# Stepwise mutation of a minibinder against a BolA family regulator

The target was a BolA family transcriptional regulator from Alphaproteobacteria.

Target sequence: MGILQNIEKKLESTFSPDFLRVTDESEKHRGHANWIEGKSTHFKVEISAKELLDMSRVAQHRAITSVLREEFEQGLHALAIKVVDTPPR

Starting binder sequence: QLLFKKIVEGKGNYTDKEDEKLYEKYEKEGKEILKKYFKKLPGWYYDNEFVADPNAMLVKVSLVNKKTGEEAAVYARIPLNGSKKITIFLIQ

Predicted starting complex, target first:
Amino acid sequence: MGILQNIEKKLESTFSPDFLRVTDESEKHRGHANWIEGKSTHFKVEISAKELLDMSRVAQHRAITSVLREEFEQGLHALAIKVVDTPPR
Amino acid sequence: QLLFKKIVEGKGNYTDKEDEKLYEKYEKEGKEILKKYFKKLPGWYYDNEFVADPNAMLVKVSLVNKKTGEEAAVYARIPLNGSKKITIFLIQ
């Protein structure tokens, strides 16, 4: 199971989101690894979940990094996160 | 391509209120840096993203050309892992 599917699975099981989209943006951000530390891929998460919408940005950061700790240890370098209250088009 | 880099002393505390203030501070500074480097940018729009990292809080402010997909971004990396170096850098 790839890292994208692991991210989807863990976020779905933890937050039961109304909407979840995980996109691999690694080619778009090729070269940024030297400046952000690491050699890993870049992913973007767009998520709508009631629990996350009630949190501050710092709390959202803690919750998501805690759920995905293993993925970060396995080479996930940067995870751009947009918590939305309505699904994007 | 790295267009700007600055290192300042500091780190996150990971308490909600203090880290929210740091987030706001560097979000504002990132936008000011972009304004300094990219005056008169017709067709470019500001965006900002929260970037998760277990060892740092990353504040990203970007300027995006929606027609071409080109991006310039300022990151402020605020370490949570014992380092006392906040790194602010502009990449295009």
């Amino acid at each position: 199971m790839g890292i994208l599917q692991n991210i989807e699975k863990k976020l779905e099981s933890t937050f039961s989101p109304d909407f979840l989209r995980v996109t691999d943006e690694s080619e778009k951000h090729r070269g940024h690894a030297n400046w952000i530390e690491g050699k890993s891929t870049h992913f973007k998460v767009e998520i709508s979940a009631k629990e996350l919408l009630d949190m501050s940005r710092v709390a959202q950061h803690r919750a998501i990094t805690s759920v995905l700790r293993e993925e970060f240890e396995q080479g996930l370098h940067a995870l751009a996160i947009k918590v939305v209250d309505t699904p994007p088009r | 391509q790295l267009l700007f880099k600055k290192i300042v002393e500091g780190k996150g505390n990971y308490t909600d209120k203090e880290d929210e203030k740091l987030y706001e501070k560097y979000e504002k500074e990132g936008k000011e840096i972009l304004k300094k480097y990219f005056k008169k940018l017709p067709g470019w729009y500001y965006d900002n993203e929260f970037v998760a990292d277990p060892n740092a809080m990353l504040v990203k402010v970007s300027l995006v050309n929606k027609k071409t997909g080109e991006e310039a971004a300022v990151y402020a990396r605020i370490p949570l892992n014992g380092s006392k170096k906040i790194t602010i850098f502009l990449i295009q």

All structures and binding changes described here were predicted computationally, not measured.

## Step 1. D53K and L80N

Binder Asp53 hydrogen-bonded through its backbone to target His61, which the binder loop residue Leu80 only grazed. Mutating both was predicted to be neutral, and the start remained the parent sequence. Lys53 hydrogen-bonded to target His77 and lay against Ala78, but losses elsewhere, including the contact of binder Val51 with Ala78, may have offset these gains.

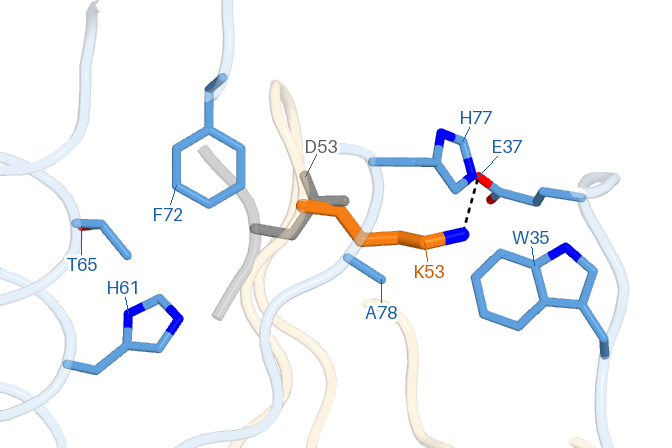
D53K near target His61, His77 and Ala78, with the old side chain gray, the new one orange and target residues blue. Each close-up shows one of several predicted models, with close polar atoms joined by dashes; some don't hold up in repeat predictions, and the text doesn't count them.

## Step 2. L80N

Binder Leu80, at the fringe of target His61, was mutated alone. The design ranked about level with the parent sequence and was set aside. Asn80 found no stable partner, suggesting that this position contributed little.

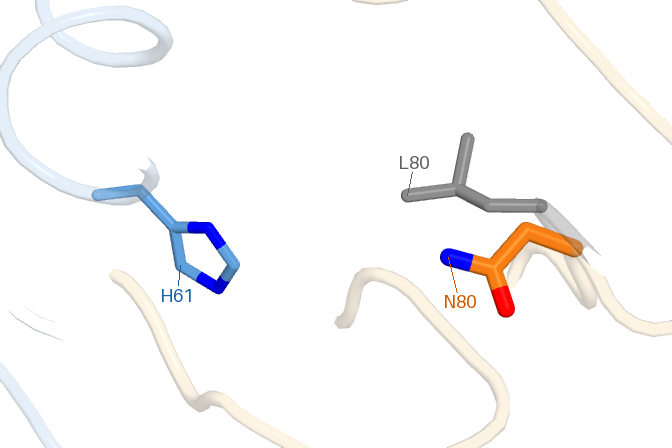
L80N shown with target His61.

## Step 3. E71Q

Glu71, in the binder's fourth strand, made only glancing contact with target His29. Removing its charge was predicted to be harmless, though the mutation was not kept. Gln71 merely brushed target His29 and His32, consistent with a peripheral role.

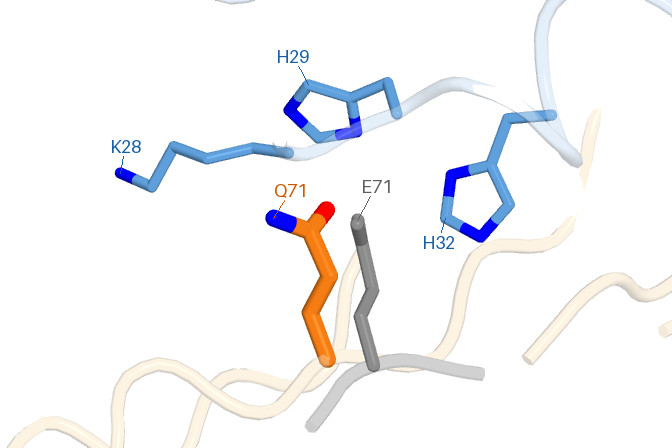
E71Q with target Lys28, His29 and His32.

## Step 4. F50M

Phe50, in the binder's second strand, rested against target Arg57, Gln60, His61 and Ile81, and its backbone hydrogen-bonded to that of Ile81. Methionine was predicted to be neutral, so the parent sequence stood. Met50 kept all these contacts except Gln60, suggesting that a flexible hydrophobic chain could stand in for the ring.

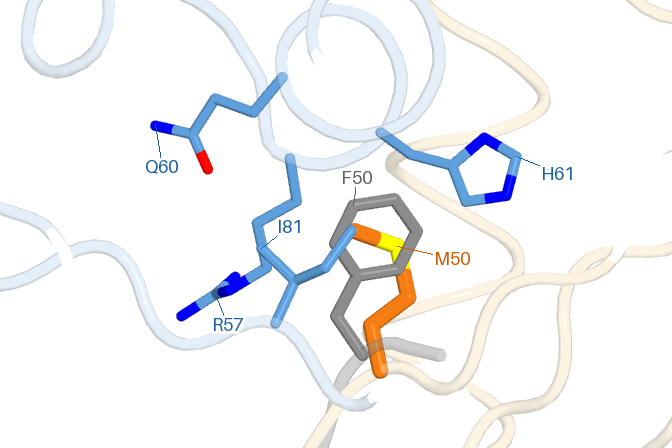
F50M with target Arg57, Gln60, His61 and Ile81.

## Step 5. Y23I and P54K

Tyr23, in the binder's first helix, lay against target Arg57, and the binder loop residue Pro54 against target Phe72. With both mutated, the modelled interface improved, and this variant became the parent sequence. Ile23 still touched Arg57, while Lys54 formed a salt bridge with target Glu73. Binder Ala52 and Met57 gained contacts with target His61 and Val58, respectively, although some packing against target Trp35 and Ile36 was lost. The new charge pair was a plausible cause, but neither mutation was tested alone.

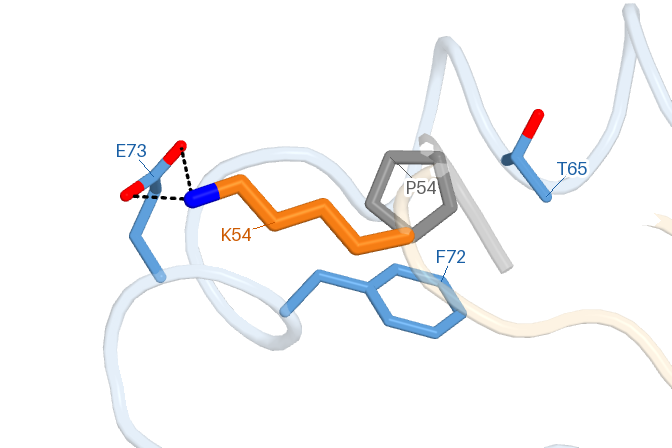
P54K with target Thr65, Phe72 and Glu73.

## Step 6. D53E

Binder Asp53 now only skimmed target His61, Phe72 and His77. Lengthening it to glutamate was predicted to improve binding, and the mutation was carried forward. Glu53 hydrogen-bonded to His77, probably because the extra methylene brought the carboxylate within reach. Lysine had also bonded to His77 in step 1 without a net benefit, so the negative charge or the changed neighbor at position 54 may have mattered too.

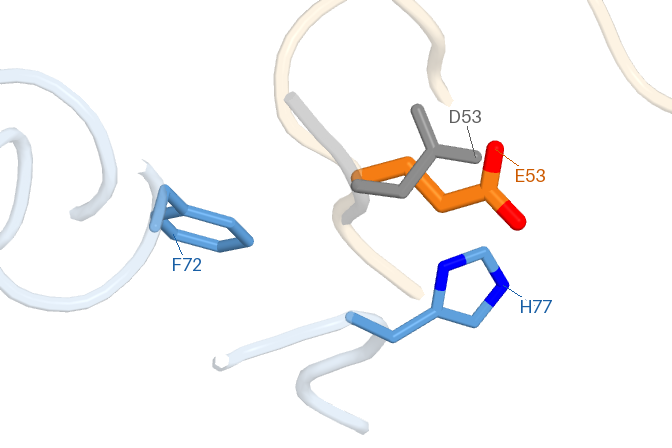
D53E with target Phe72 and His77.

## Step 7. I23K and D47Y

Binder Ile23 contacted target Arg57, and Asp47, in the binder's second strand, formed a salt bridge with target Lys82. The double mutant ranked far worse and was discarded. It could not be placed reliably on the target, so no new contacts could be assigned. Lys23 may have repelled Arg57 while tyrosine removed the charge pairing with Lys82, but these effects could not be separated.

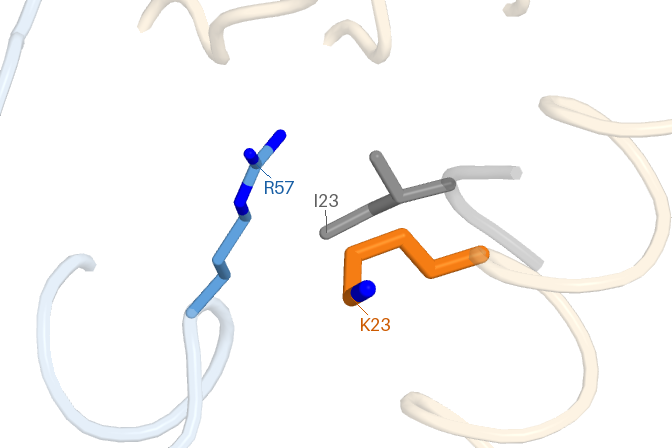
I23K shown with target Arg57.

## Step 8. D19L

Asp19, in the binder's first helix, sat against target Val58. Leucine was predicted to be beneficial and entered the parent sequence. Leu19 touched the same valine, whose nonpolar surface presumably suited a hydrocarbon better than a carboxylate. Nearby, binder Asp16 gained contact with Val58, and binder Glu20 hydrogen-bonded to target Ser56 and the Val58 backbone, although some contacts with target His61 disappeared.

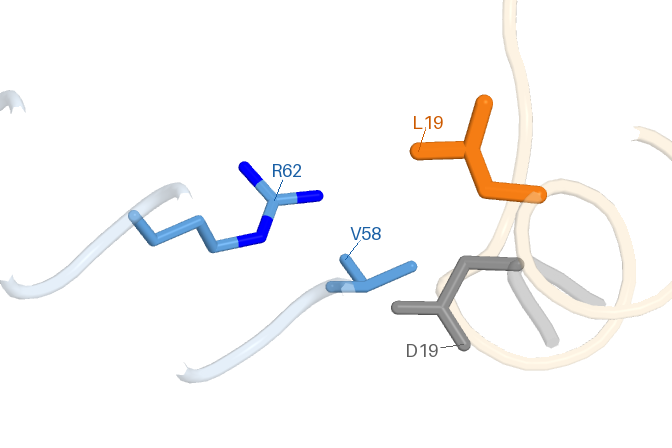
D19L with target Val58 and Arg62, the old binder superimposed on the new pose.

## Step 9. F50L

In this parent sequence, binder Phe50 leaned on target Arg57 and kept its backbone bond to target Ile81. The leucine variant ranked better and was adopted. Leu50 preserved that bond but lay against target His61 instead. Since methionine had been neutral in an earlier background, a compact, branched side chain may have fitted best, though the contacts alone did not explain the gain.

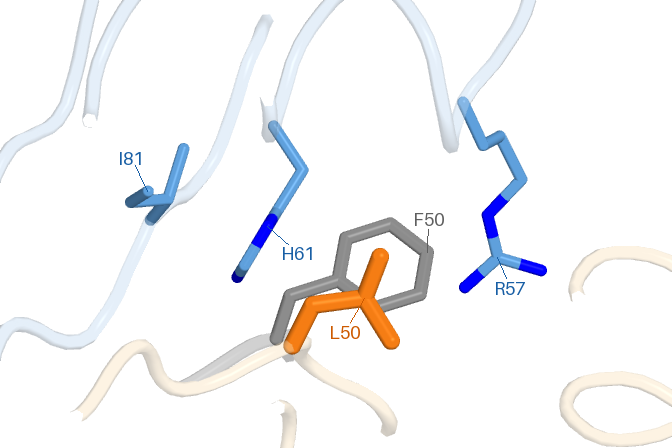
F50L with target Arg57, His61 and Ile81.

## Step 10. E71K

Binder Glu71 by now lay alongside target Lys28 and formed a salt bridge with it. Reversing the charge was predicted to be neutral, and glutamate was retained. Lys71 made no lasting target contact, and binder Ile91 lost its contact with target His32. The salt bridge therefore seemed dispensable, as solvent-exposed ones often are.

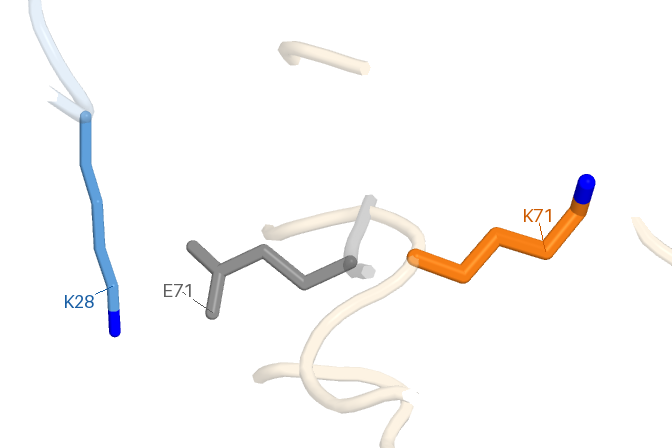
E71K shown with target Lys28.

## Step 11. E27D

Glu27, in the binder's first helix, formed a salt bridge with target Arg57. Shortening it left the modelled interface about as good as before, and the parent sequence was unchanged. Asp27 maintained the bridge, suggesting that either acid could reach, while binder Leu50 shifted its contact from target His61 to Arg57.

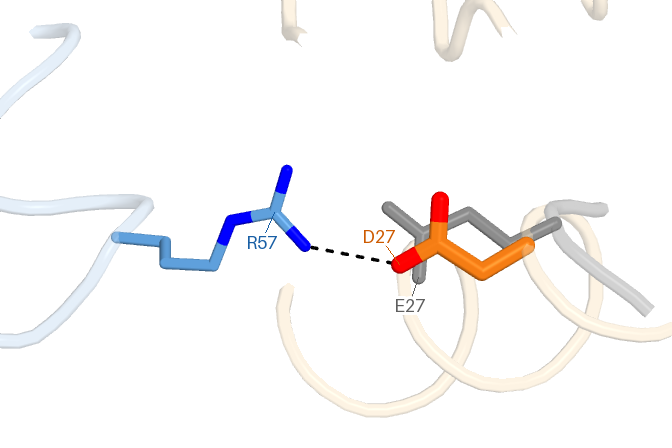
E27D shown with target Arg57.

## Step 12. Y75K and I91R

Tyr75, in the binder's fourth strand, grazed target His29, and Ile91, in its fifth, rested on target His32. Together the mutations were predicted to be harmless, but neither was kept. Lys75 remained marginal, and Arg91 still lay against His32, perhaps because its long side chain offered a comparable surface.

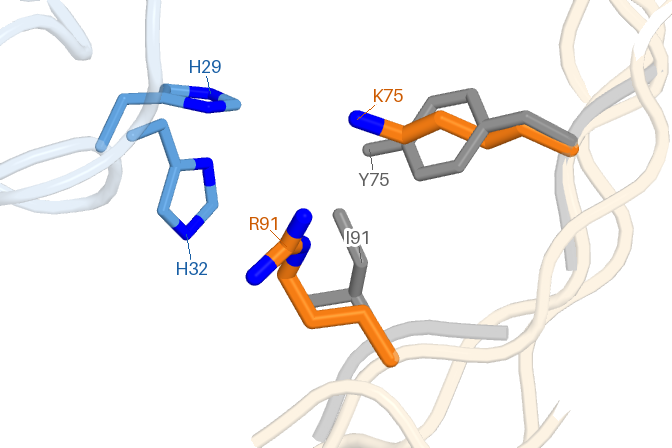
I91R and Y75K with target His29 and His32.

## Step 13. L19M

Binder Leu19 was in contact with target Val58. With methionine there, the design ranked about the same, so leucine stayed. Met19 also met Val58, supporting the inference that nonpolar character mattered more here than exact shape.

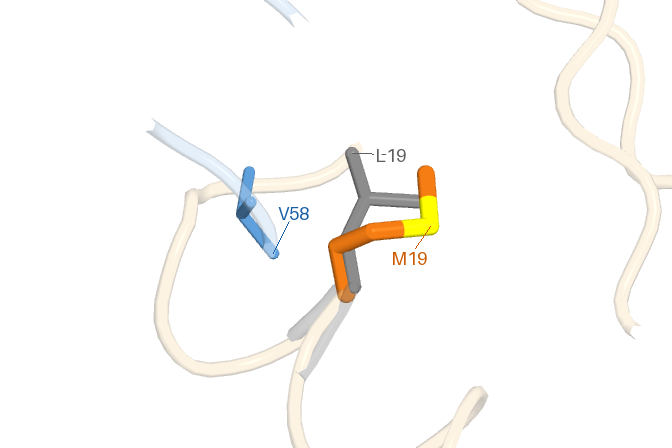
L19M shown with target Val58.

## Step 14. I91N

Binder Ile91, which lay against target His32, was replaced by a small polar residue. The mutation was predicted to be neutral and was not carried forward. Asn91 scarcely reached His32, so that contact probably added little. Binder Leu50 lost contact with target His61, as in steps 11 to 13, again without evident cost.

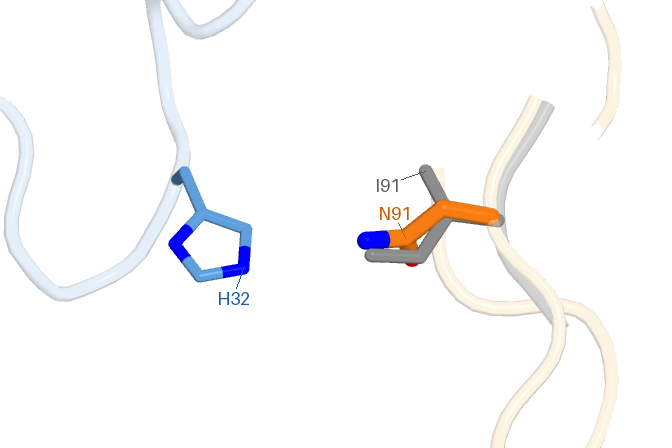
I91N shown with target His32.

## Step 15. D47T

Binder Asp47 paired its charge with target Lys82. Threonine was predicted neither to improve nor to impair binding, and the parent sequence stood. Thr47 hydrogen-bonded to Lys82, suggesting that a small polar group could substitute for the salt bridge.

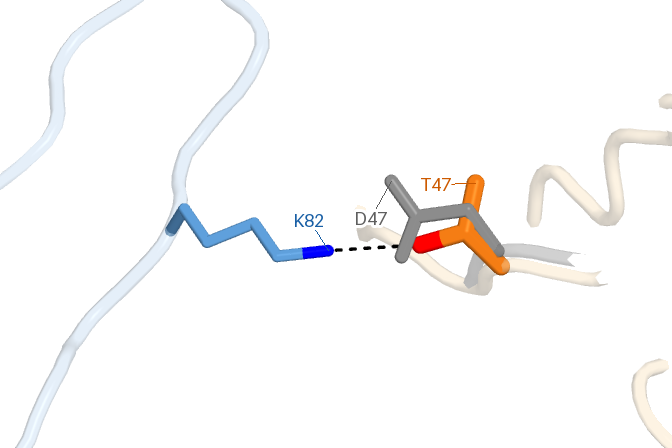
D47T shown with target Lys82.

## Step 16. D47W and E71Y

Binder Asp47 and Glu71 formed salt bridges with target Lys82 and Lys28, respectively. When both became aromatic, the modelled interface deteriorated, and the variant was dropped. Trp47 lay against Lys82 without a polar bond, and Tyr71 had no steady partner. Because position 71 had tolerated other residues, suspicion fell on the bulky tryptophan, although neither mutation was isolated.

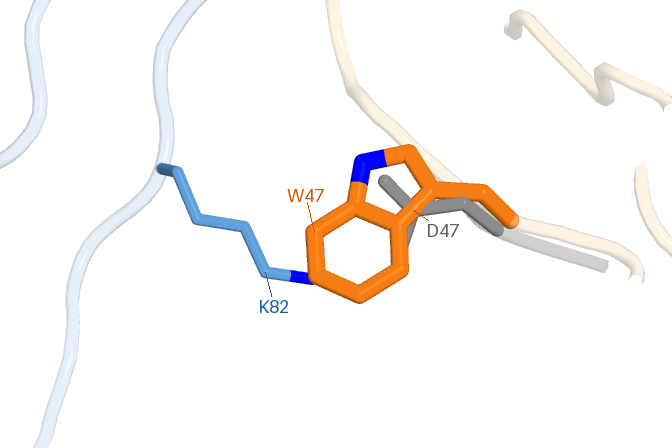
D47W shown with target Lys82.

## Final design

The best design, reached at step 9, carried D19L, Y23I, F50L, D53E and P54K. It ranked far better than the start, and its interface was predicted with confidence.

Final binder sequence: QLLFKKIVEGKGNYTDKELEKLIEKYEKEGKEILKKYFKKLPGWYYDNELVAEKNAMLVKVSLVNKKTGEEAAVYARIPLNGSKKITIFLIQ

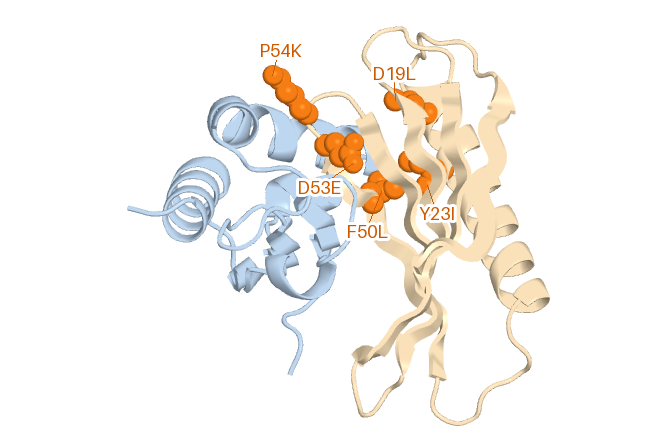
The final complex, with the target pale blue, the binder pale orange and side chains that differ from the start as orange spheres.

## What the predictions favored

The binder's second strand carried much of the modelled interface, with the backbones of Leu50 and Ala52 bonded to those of target Ile81 and Leu79. The predictions favored leucine at binder position 50 and glutamate at 53, facing target His77. Binder Glu49 paired with target Lys44, and position 47 accepted aspartate or threonine as a polar partner for target Lys82. Lysine at 54, opposite target Glu73, was favored jointly with isoleucine at 23.

On the binder's first helix, the preferred residues were leucine or methionine at 19, against target Val58, and either acid at 27, beside target Arg57. Binder Asp16 and Glu20 engaged target Arg62 and Ser56 but, like Glu49, were never varied. Binder positions 71, 75 and 91 appeared permissive.

The predictions argued against leaving a carboxylate at position 19. They also suggested avoiding large aromatics at 47 and a positive charge at 23, near target Arg57, although both cautions rested on double mutants.